# Editing a nanobody against a DUF2750 protein

The target was a DUF2750 domain-containing protein from Zetaproteobacteria, possibly a single domain of it. The site was largely helical, mixing aromatic, polar and acidic side chains. All structures and outcomes here were computed, and no affinity was measured.

Target: MRYAPSETELTCLKGMDAAERLHYFITRSMECEEVWSLSNADGWAVREGDAGASIMVWPYRCLAEAFTMQGEHTDAVSLEHFVYHELNELSMNGIRLEILPDHRPGMVLSASELFQIFDRRMDDEQYFIEG

Starting nanobody: QVQLVESGGGLVQAGGSLRLSCAASGFTFEIVVDHWYRQAPGKEREWVAAIRVNGKGTHYADSVKGRFTISRDNAKNTVYLQMNSLKPEDTAVYYCNVKVFVNEATSDHYWGQGTQVTVSA

Computed backbone of the complex, before any changes:
């Protein structure tokens, strides 16, 4: 399994707006079967902003690593546990998600919104359905 | 009038089995996902399992995979947790957690009162 994007793919990402990066994130996290974010001693590294608390998420470690601050490290969770465990926890705590930020802000969604996107997409593609 | 009522807890010896139930009533929104959580004394709440109401899909924490089975009876609006090969580490209060969508952007979460499971060595 390959966890690192090519330089061509990284160049394509730079040309995407926030909505395109959301779509890219959904697609690639489903293909890679994992989601990357940042952790500290207390758990996921929560950022406070004008719109409230959020965590940032990426499909690849290398993208998350660029945002590491002192005391933080990259961390991953399987897509299955992200969608059915972590998003439920984030929803209950009112923590939103910023999707695939780069030098520009990512799209910010509630955990409920992101769950609905994954849930619908997984149904359409029969993801997690095994015979 | 929303109610979640867990049952089926008790004392069992290691290697034994229990079946937990969570009967849901009074919801005006469609239930989307049922979860089981557990909390041992002095520990943080731990996610155990999830089942999607509208389709196929069961999901488990690594610590219970292969031993626990989540299922649902849609006619009774009841979720179950079949717990096999129980270990002392499974001792906890088990809670059902129900997620409903209020709208496309907003969900509500409901908790049962919990049922005690105690696994003796």
């Amino acid at each position: 399994m390959r966890y690192a994007p090519s330089e061509t793919e990284l160049t394509c990402l730079k040309g995407m707006d926030a909505a395109e990066r959301l779509h890219y994130f959904i697609t690639r996290s489903m293909e890679c079967e994992e989601v990357w974010s940042l952790s500290n001693a207390d758990g996921w590294a929560v950022r406070e902003g004008d719109a409230g608390a959020s965590i940032m998420v990426w499909p690849y470690r290398c993208l998350a690593e660029a945002f590491t601050m002192q005391g933080e490290h990259t961390d991953a969770v399987s897509l299955e546990h992200f969608v059915y465990h972590e998003l439920n926890e984030l929803s209950m705590n009112g923590i939103r998600l910023e999707i695939l930020p780069d030098h520009r802000p990512g799209m910010v969604l509630s955990a409920s919104e992101l769950f609905q996107i994954f849930d619908r997409r997984m149904d359409d593609e029969q993801y997690f359905i095994e015979g | 009038q929303v109610q979640l009522v867990e049952s089926g807890g008790g004392l069992v010896q290691a290697g034994g089995s229990l079946r937990l139930s969570c009967a849901a009533s009074g919801f005006t929104f469609e239930i989307v996902v049922d979860h089981w959580y557990r909390q041992a004394p002095g520990k943080e709440r731990e996610w155990v399992a999830a089942i999607r109401v509208n389709g196929k899909g069961t999901h488990y924490a690594d610590s219970v995979k292969g031993r626990f089975t989540i299922s649902r009876d849609n006619a009774k609006n009841t979720v179950y947790l079949q717990m096999n090969s129980l270990k002392p580490e499974d001792t906890a209060v088990y809670y059902c957690n129900v997620k409903v969508f209020v709208n496309e952007a907003t969900s509500d979460h409901y908790w049962g009162q919990g049922t005690q499971v105690t696994v003796s060595a």

Both chains are numbered sequentially, without an antibody numbering scheme. Every edit was to the binder and was made on the running best.

## 1. F101L and T106D

In CDR3, F101 lay against target F115 and Q116, while T106 grazed target S112. The design ranked better and became the running best. L101 kept only the Q116 contact, and D106 remained peripheral. The ring at 101 appeared dispensable, but the contacts did not explain the gain.

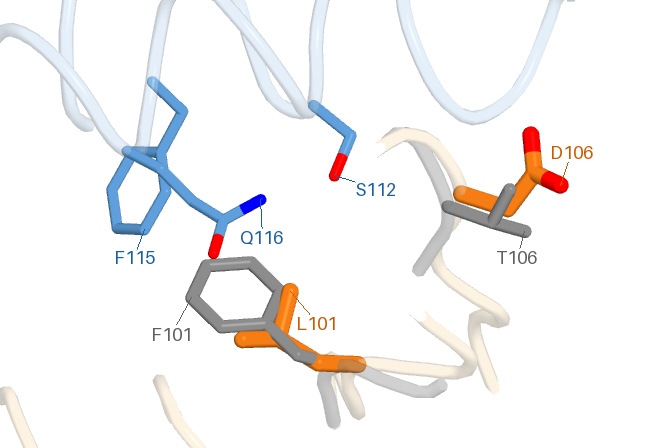
F101L and T106D near target S112, F115 and Q116, with old side chains gray, new ones orange and target residues blue. Only one of the repeated predictions is pictured each time, with dashes for its possible hydrogen bonds; the text counts only contacts that most of the models share.

## 2. A105P and D106S

A105 in CDR3 made a backbone hydrogen bond to target S110 and packed against E113; D106 skimmed S112. The pair was predicted to be deleterious and was dropped. Neither replacement held a steady contact. Proline lacks an amide hydrogen and restricts the backbone, which may have disturbed this loop.

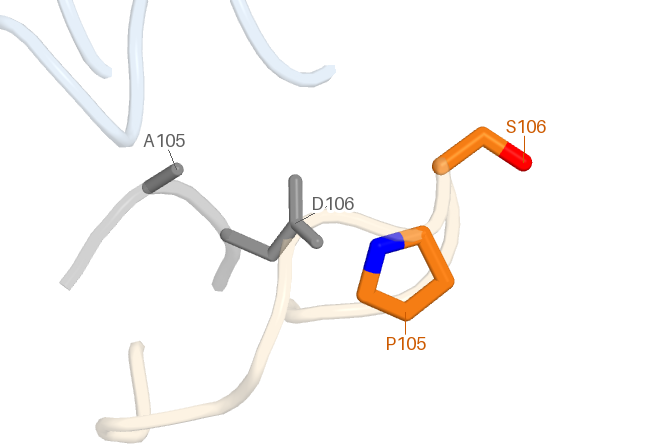
A105P and D106S, with the old binder laid onto the new pose and no target residue close enough to draw.

## 3. N54S and K99Q

N54 in CDR2 had no steady contact, and K99 in CDR3 brushed target N88, S112 and F115. The design ranked far better, and both edits were kept. Neither new residue made a firm contact, but binder S107 switched its hydrogen bond from target S91 to S112, and binder R52 gained packing against F128. Removing a charge beside F115 may have helped, although K99Q was not tested alone.

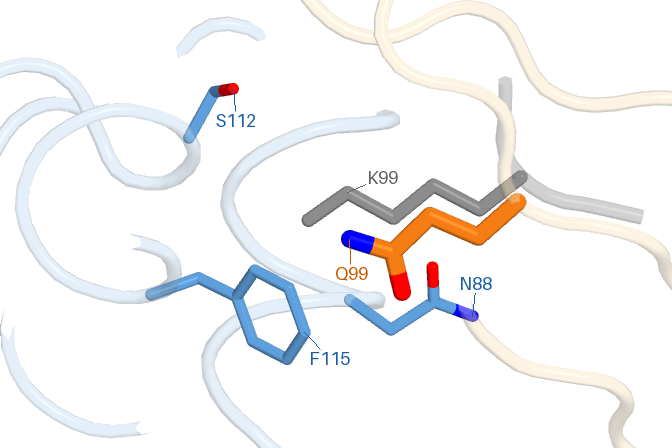
K99Q beside target N88, S112 and F115.

## 4. G55I and G57V

Both CDR2 glycines lay at the edge of the interface, G55 near target E130 and G57 near F128 and E130. The edits were predicted to destabilize the complex strongly and were discarded. I55 only grazed D123, while V57 packed against F128 and binder R52 lost that contact. Two β-branched residues may have strained the turn.

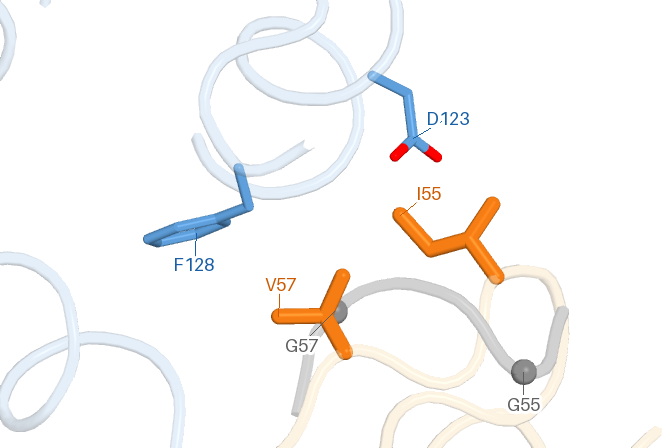
G55I and G57V with target D123 and F128.

## 5. A50Y, N103S and H109N

A50 in CDR2 lightly touched target Y84. In CDR3, the N103 backbone bonded to Q116, while H109 hydrogen-bonded to N88 and packed against S91 and M92. Together the edits were expected to hurt considerably and were not kept. Y50 reached E80 and Y84, but S103 and N109 lost their firm contacts, and binder H59 and Y60 lost some of theirs. These losses probably outweighed the tyrosine's gains.

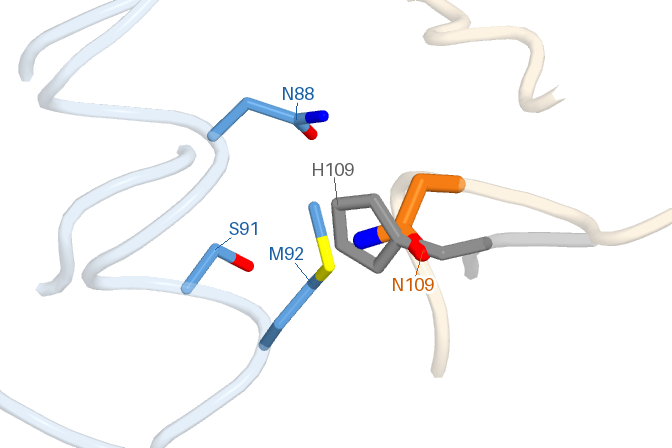
H109N with target N88, S91 and M92.

## 6. R52K, K56G and S107A

In CDR2, R52 formed salt bridges with target D119 and D123 and lay against Y84 and F128, while K56 touched E130. S107 in CDR3 hydrogen-bonded to S112. The combination was predicted to be neutral, leaving the running best unchanged. K52 preserved both salt bridges and the Y84 contact. G56 and A107 gave up their interactions, suggesting that these mattered little.

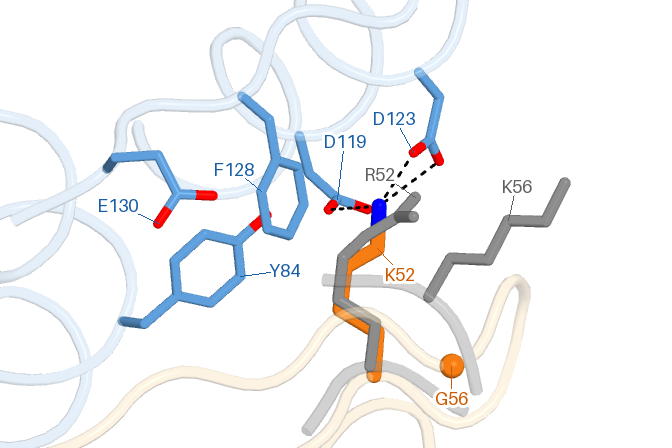
R52K and K56G with target Y84, D119, D123, F128 and E130.

## 7. G55A, H59Q and D106S

H59 in CDR2 hydrogen-bonded to target E80 and packed against E80, Y84 and F128; G55 and D106 were marginal contacts. This design ranked far worse and was set aside. Q59 bonded to E80 and H81 but lost the aromatic packing, while A55 and S106 contributed little contact. Losing the histidine ring was one plausible cause, though both other positions had also changed in earlier designs that ranked worse.

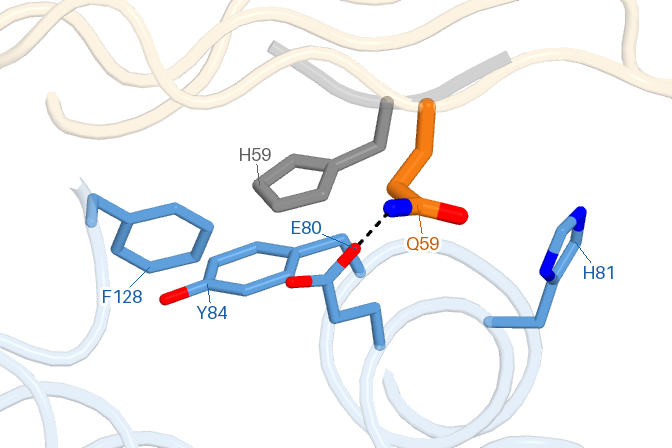
H59Q with target E80, H81, Y84 and F128.

## 8. V33F and S107T

V33 in CDR1 sat against target Y84 and F115, and S107 bonded to S112. The edits were predicted to be highly damaging and were rejected. Both replacements kept those partners, but binder R52 and H59 lost F128, and binder Y60 lost its backbone bond to H81. The bulky phenylalanine may have shifted the binding face.

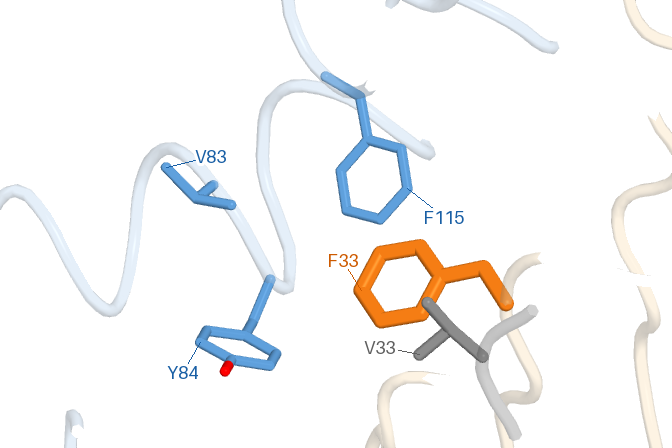
V33F with target V83, Y84 and F115.

## 9. H35A and R52L

H35 in CDR1 hydrogen-bonded to target N88 and the Y84 backbone, while R52 paired with D119 and D123. The design ranked far worse and was abandoned. No reliable pose emerged, so new contacts could not be assigned. Removing two sets of polar interactions at once probably left the binder poorly anchored.

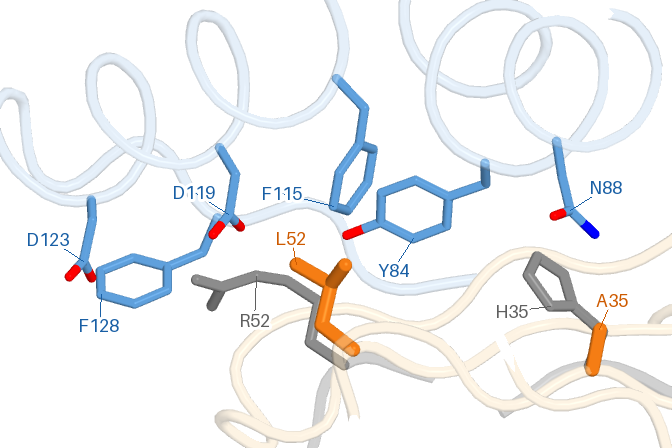
H35A and R52L with target Y84, N88, F115, D119, D123 and F128.

## 10. N97H and E104S

In CDR3, N97 hydrogen-bonded to target N88, and the E104 backbone bonded to Q116. The change was expected to hurt and was not adopted. S104 kept the backbone bond, whereas H97 traded N88 for packing against M92. The lost N88 bond seemed the likelier cost.

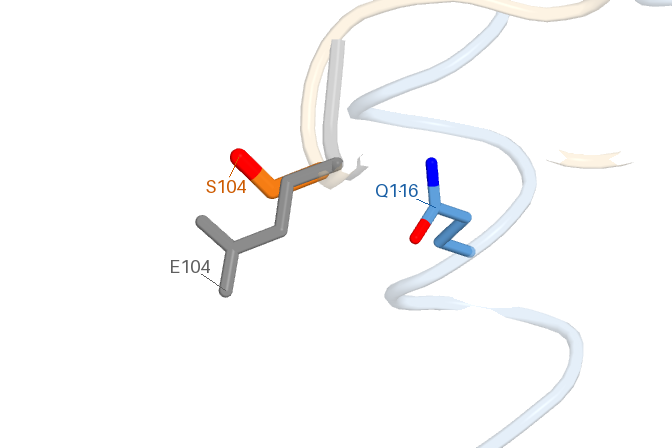
E104S with target Q116.

## 11. G57R and S107G

G57 skimmed target F128 and E130, and S107 bonded to S112. The edits were predicted to be tolerated without gain, so the running best stood. R57 formed a salt bridge with D123, and G107 reached S112 through its backbone. Binder R52 and H59 both lost F128, perhaps offsetting the new charge pair.

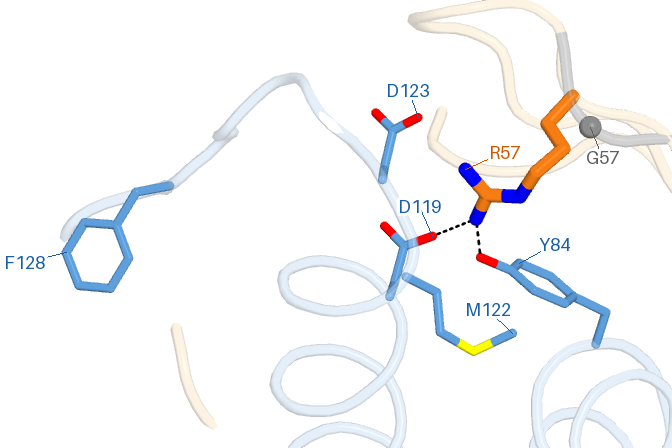
G57R with target Y84, D119, M122, D123 and F128.

## 12. V33A, R52N and G57S

V33 touched target Y84 and F115, R52 bridged D119 and D123, and G57 lay near F128. The design ranked about the same and was not carried forward. A33 kept F115, S57 packed against Y84, and N52 hydrogen-bonded to both aspartates. Binder S54 also bonded to D123, so neutral donors apparently could stand in for the salt bridges.

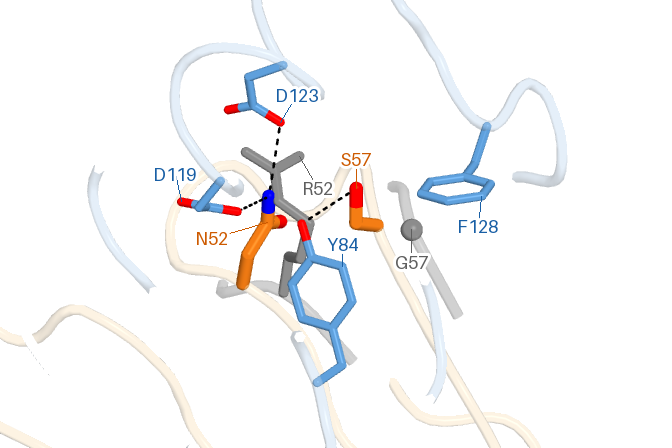
R52N and G57S with target Y84, D119, D123 and F128.

## 13. V32L, R52A and G57L

V32 in CDR1 grazed target F115, R52 engaged the two aspartates, and G57 made only glancing contacts. The set was predicted to be deleterious and was dropped. L32 packed against F115 and Q116, and L57 against Y84, M122 and D123. However, A52 could not bond to the aspartates, and binder Y60 and E104 lost backbone bonds. Added hydrophobic contact seemingly did not repay these polar losses.

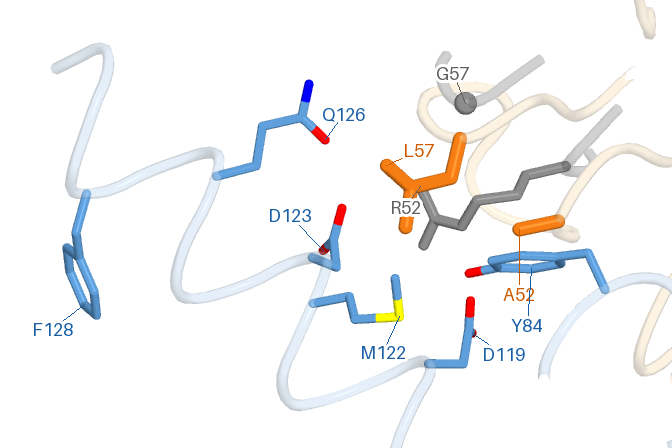
R52A and G57L with target Y84, D119, M122, D123, Q126 and F128.

## 14. H35N, R52T and Q99I

H35 bonded to target Y84 and N88, R52 paired with D119 and D123, and Q99 brushed N88 and F115. The edits were predicted to destabilize the complex severely and were discarded. As in design 9, changing H35 and R52 together gave no dependable pose. Since other R52 variants kept a pose, suspicion fell on H35, although no design isolated it.

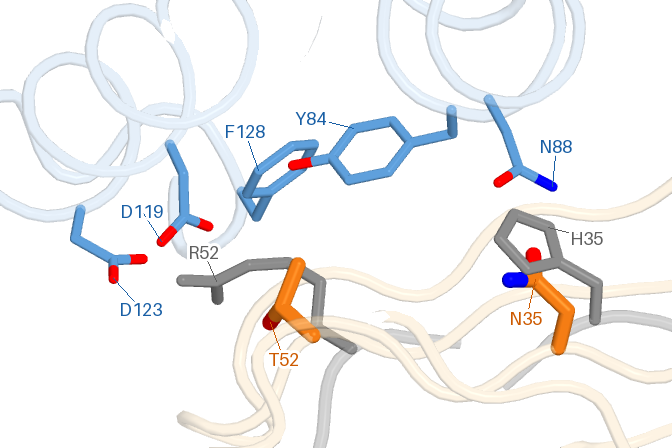
H35N and R52T with target Y84, N88, D119, D123 and F128.

## 15. F29E, K56G and G57R

F29 in CDR1 had no steady contact, K56 rested against target E130, and G57 lay near F128 and E130. The combination was predicted to be advantageous and became the running best. R57 hydrogen-bonded to Y84, binder R52 moved its packing from Y84 and F128 to D119, and binder H109 regained a bond to S91. Neither E29 nor G56 engaged the target. K56G and G57R had each appeared in neutral designs, so the gain may have needed their pairing, F29E, or both.

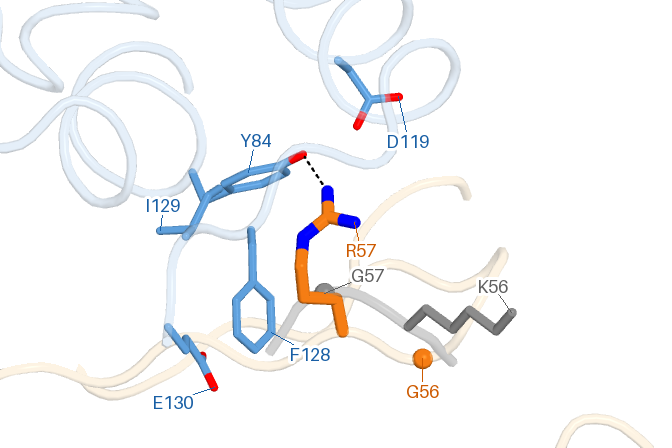
K56G and G57R with target Y84, D119, F128, I129 and E130.

## 16. E30P and I31P

Neither E30 nor I31 in CDR1 contacted the target steadily. The edits were predicted to be neutral and were not retained. The prolines also stayed off the interface, which probably explained the tolerance, although binder R57 gained a salt bridge with D123.

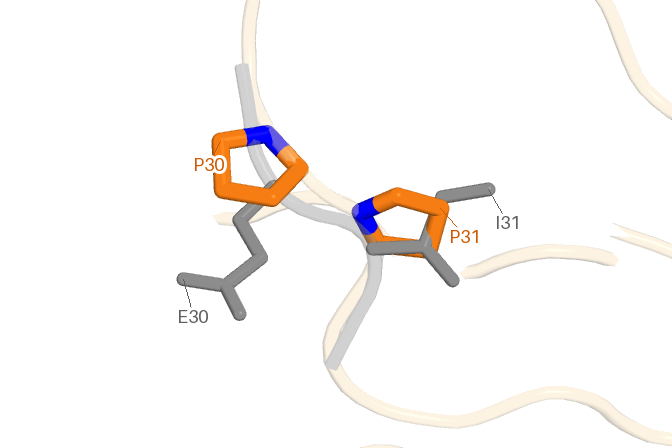
E30P and I31P, with no target residue close enough to draw.

## What the predictions favored

Design 15 was the best overall and ranked far better than the start, with a confidently predicted interface. It carried F29E, N54S, K56G, G57R, K99Q, F101L and T106D.

Final nanobody: QVQLVESGGGLVQAGGSLRLSCAASGFTEEIVVDHWYRQAPGKEREWVAAIRVSGGRTHYADSVKGRFTISRDNAKNTVYLQMNSLKPEDTAVYYCNVQVLVNEADSDHYWGQGTQVTVSA

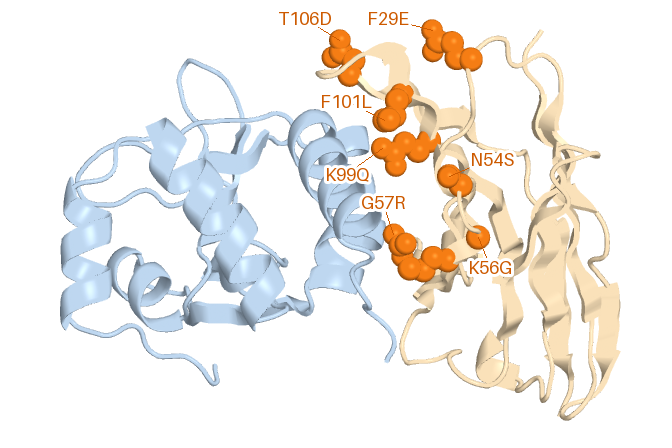
The final complex, with the target pale blue, the binder pale orange and side chains that differ from the start as orange spheres.

The predictions favored a polar network around target N88, supplied by binder H35, Y37, N97 and H109. Binder H59 met target E80 and Y84, while the unedited framework residues W47 and W111 covered H81, H85 and M92. Target D119 and D123 suited a long cation at binder position 52, or asparagine with supporting hydrogen bonds. Target F115 suited a small hydrophobic residue at 33 and glutamine at 99. The backbone of binder residues 103–105 held target Q116 and S110, whereas positions 56 and 107 accepted small residues and 57 accepted arginine or serine.

Because edits came in groups, the cautions remained inferences. The predictions disfavored replacing binder H35, G55, H59, N97 or H109, adding bulk at 33 or 50, placing proline at 105, and leaving a nonpolar residue at 52 opposite the target's aspartates.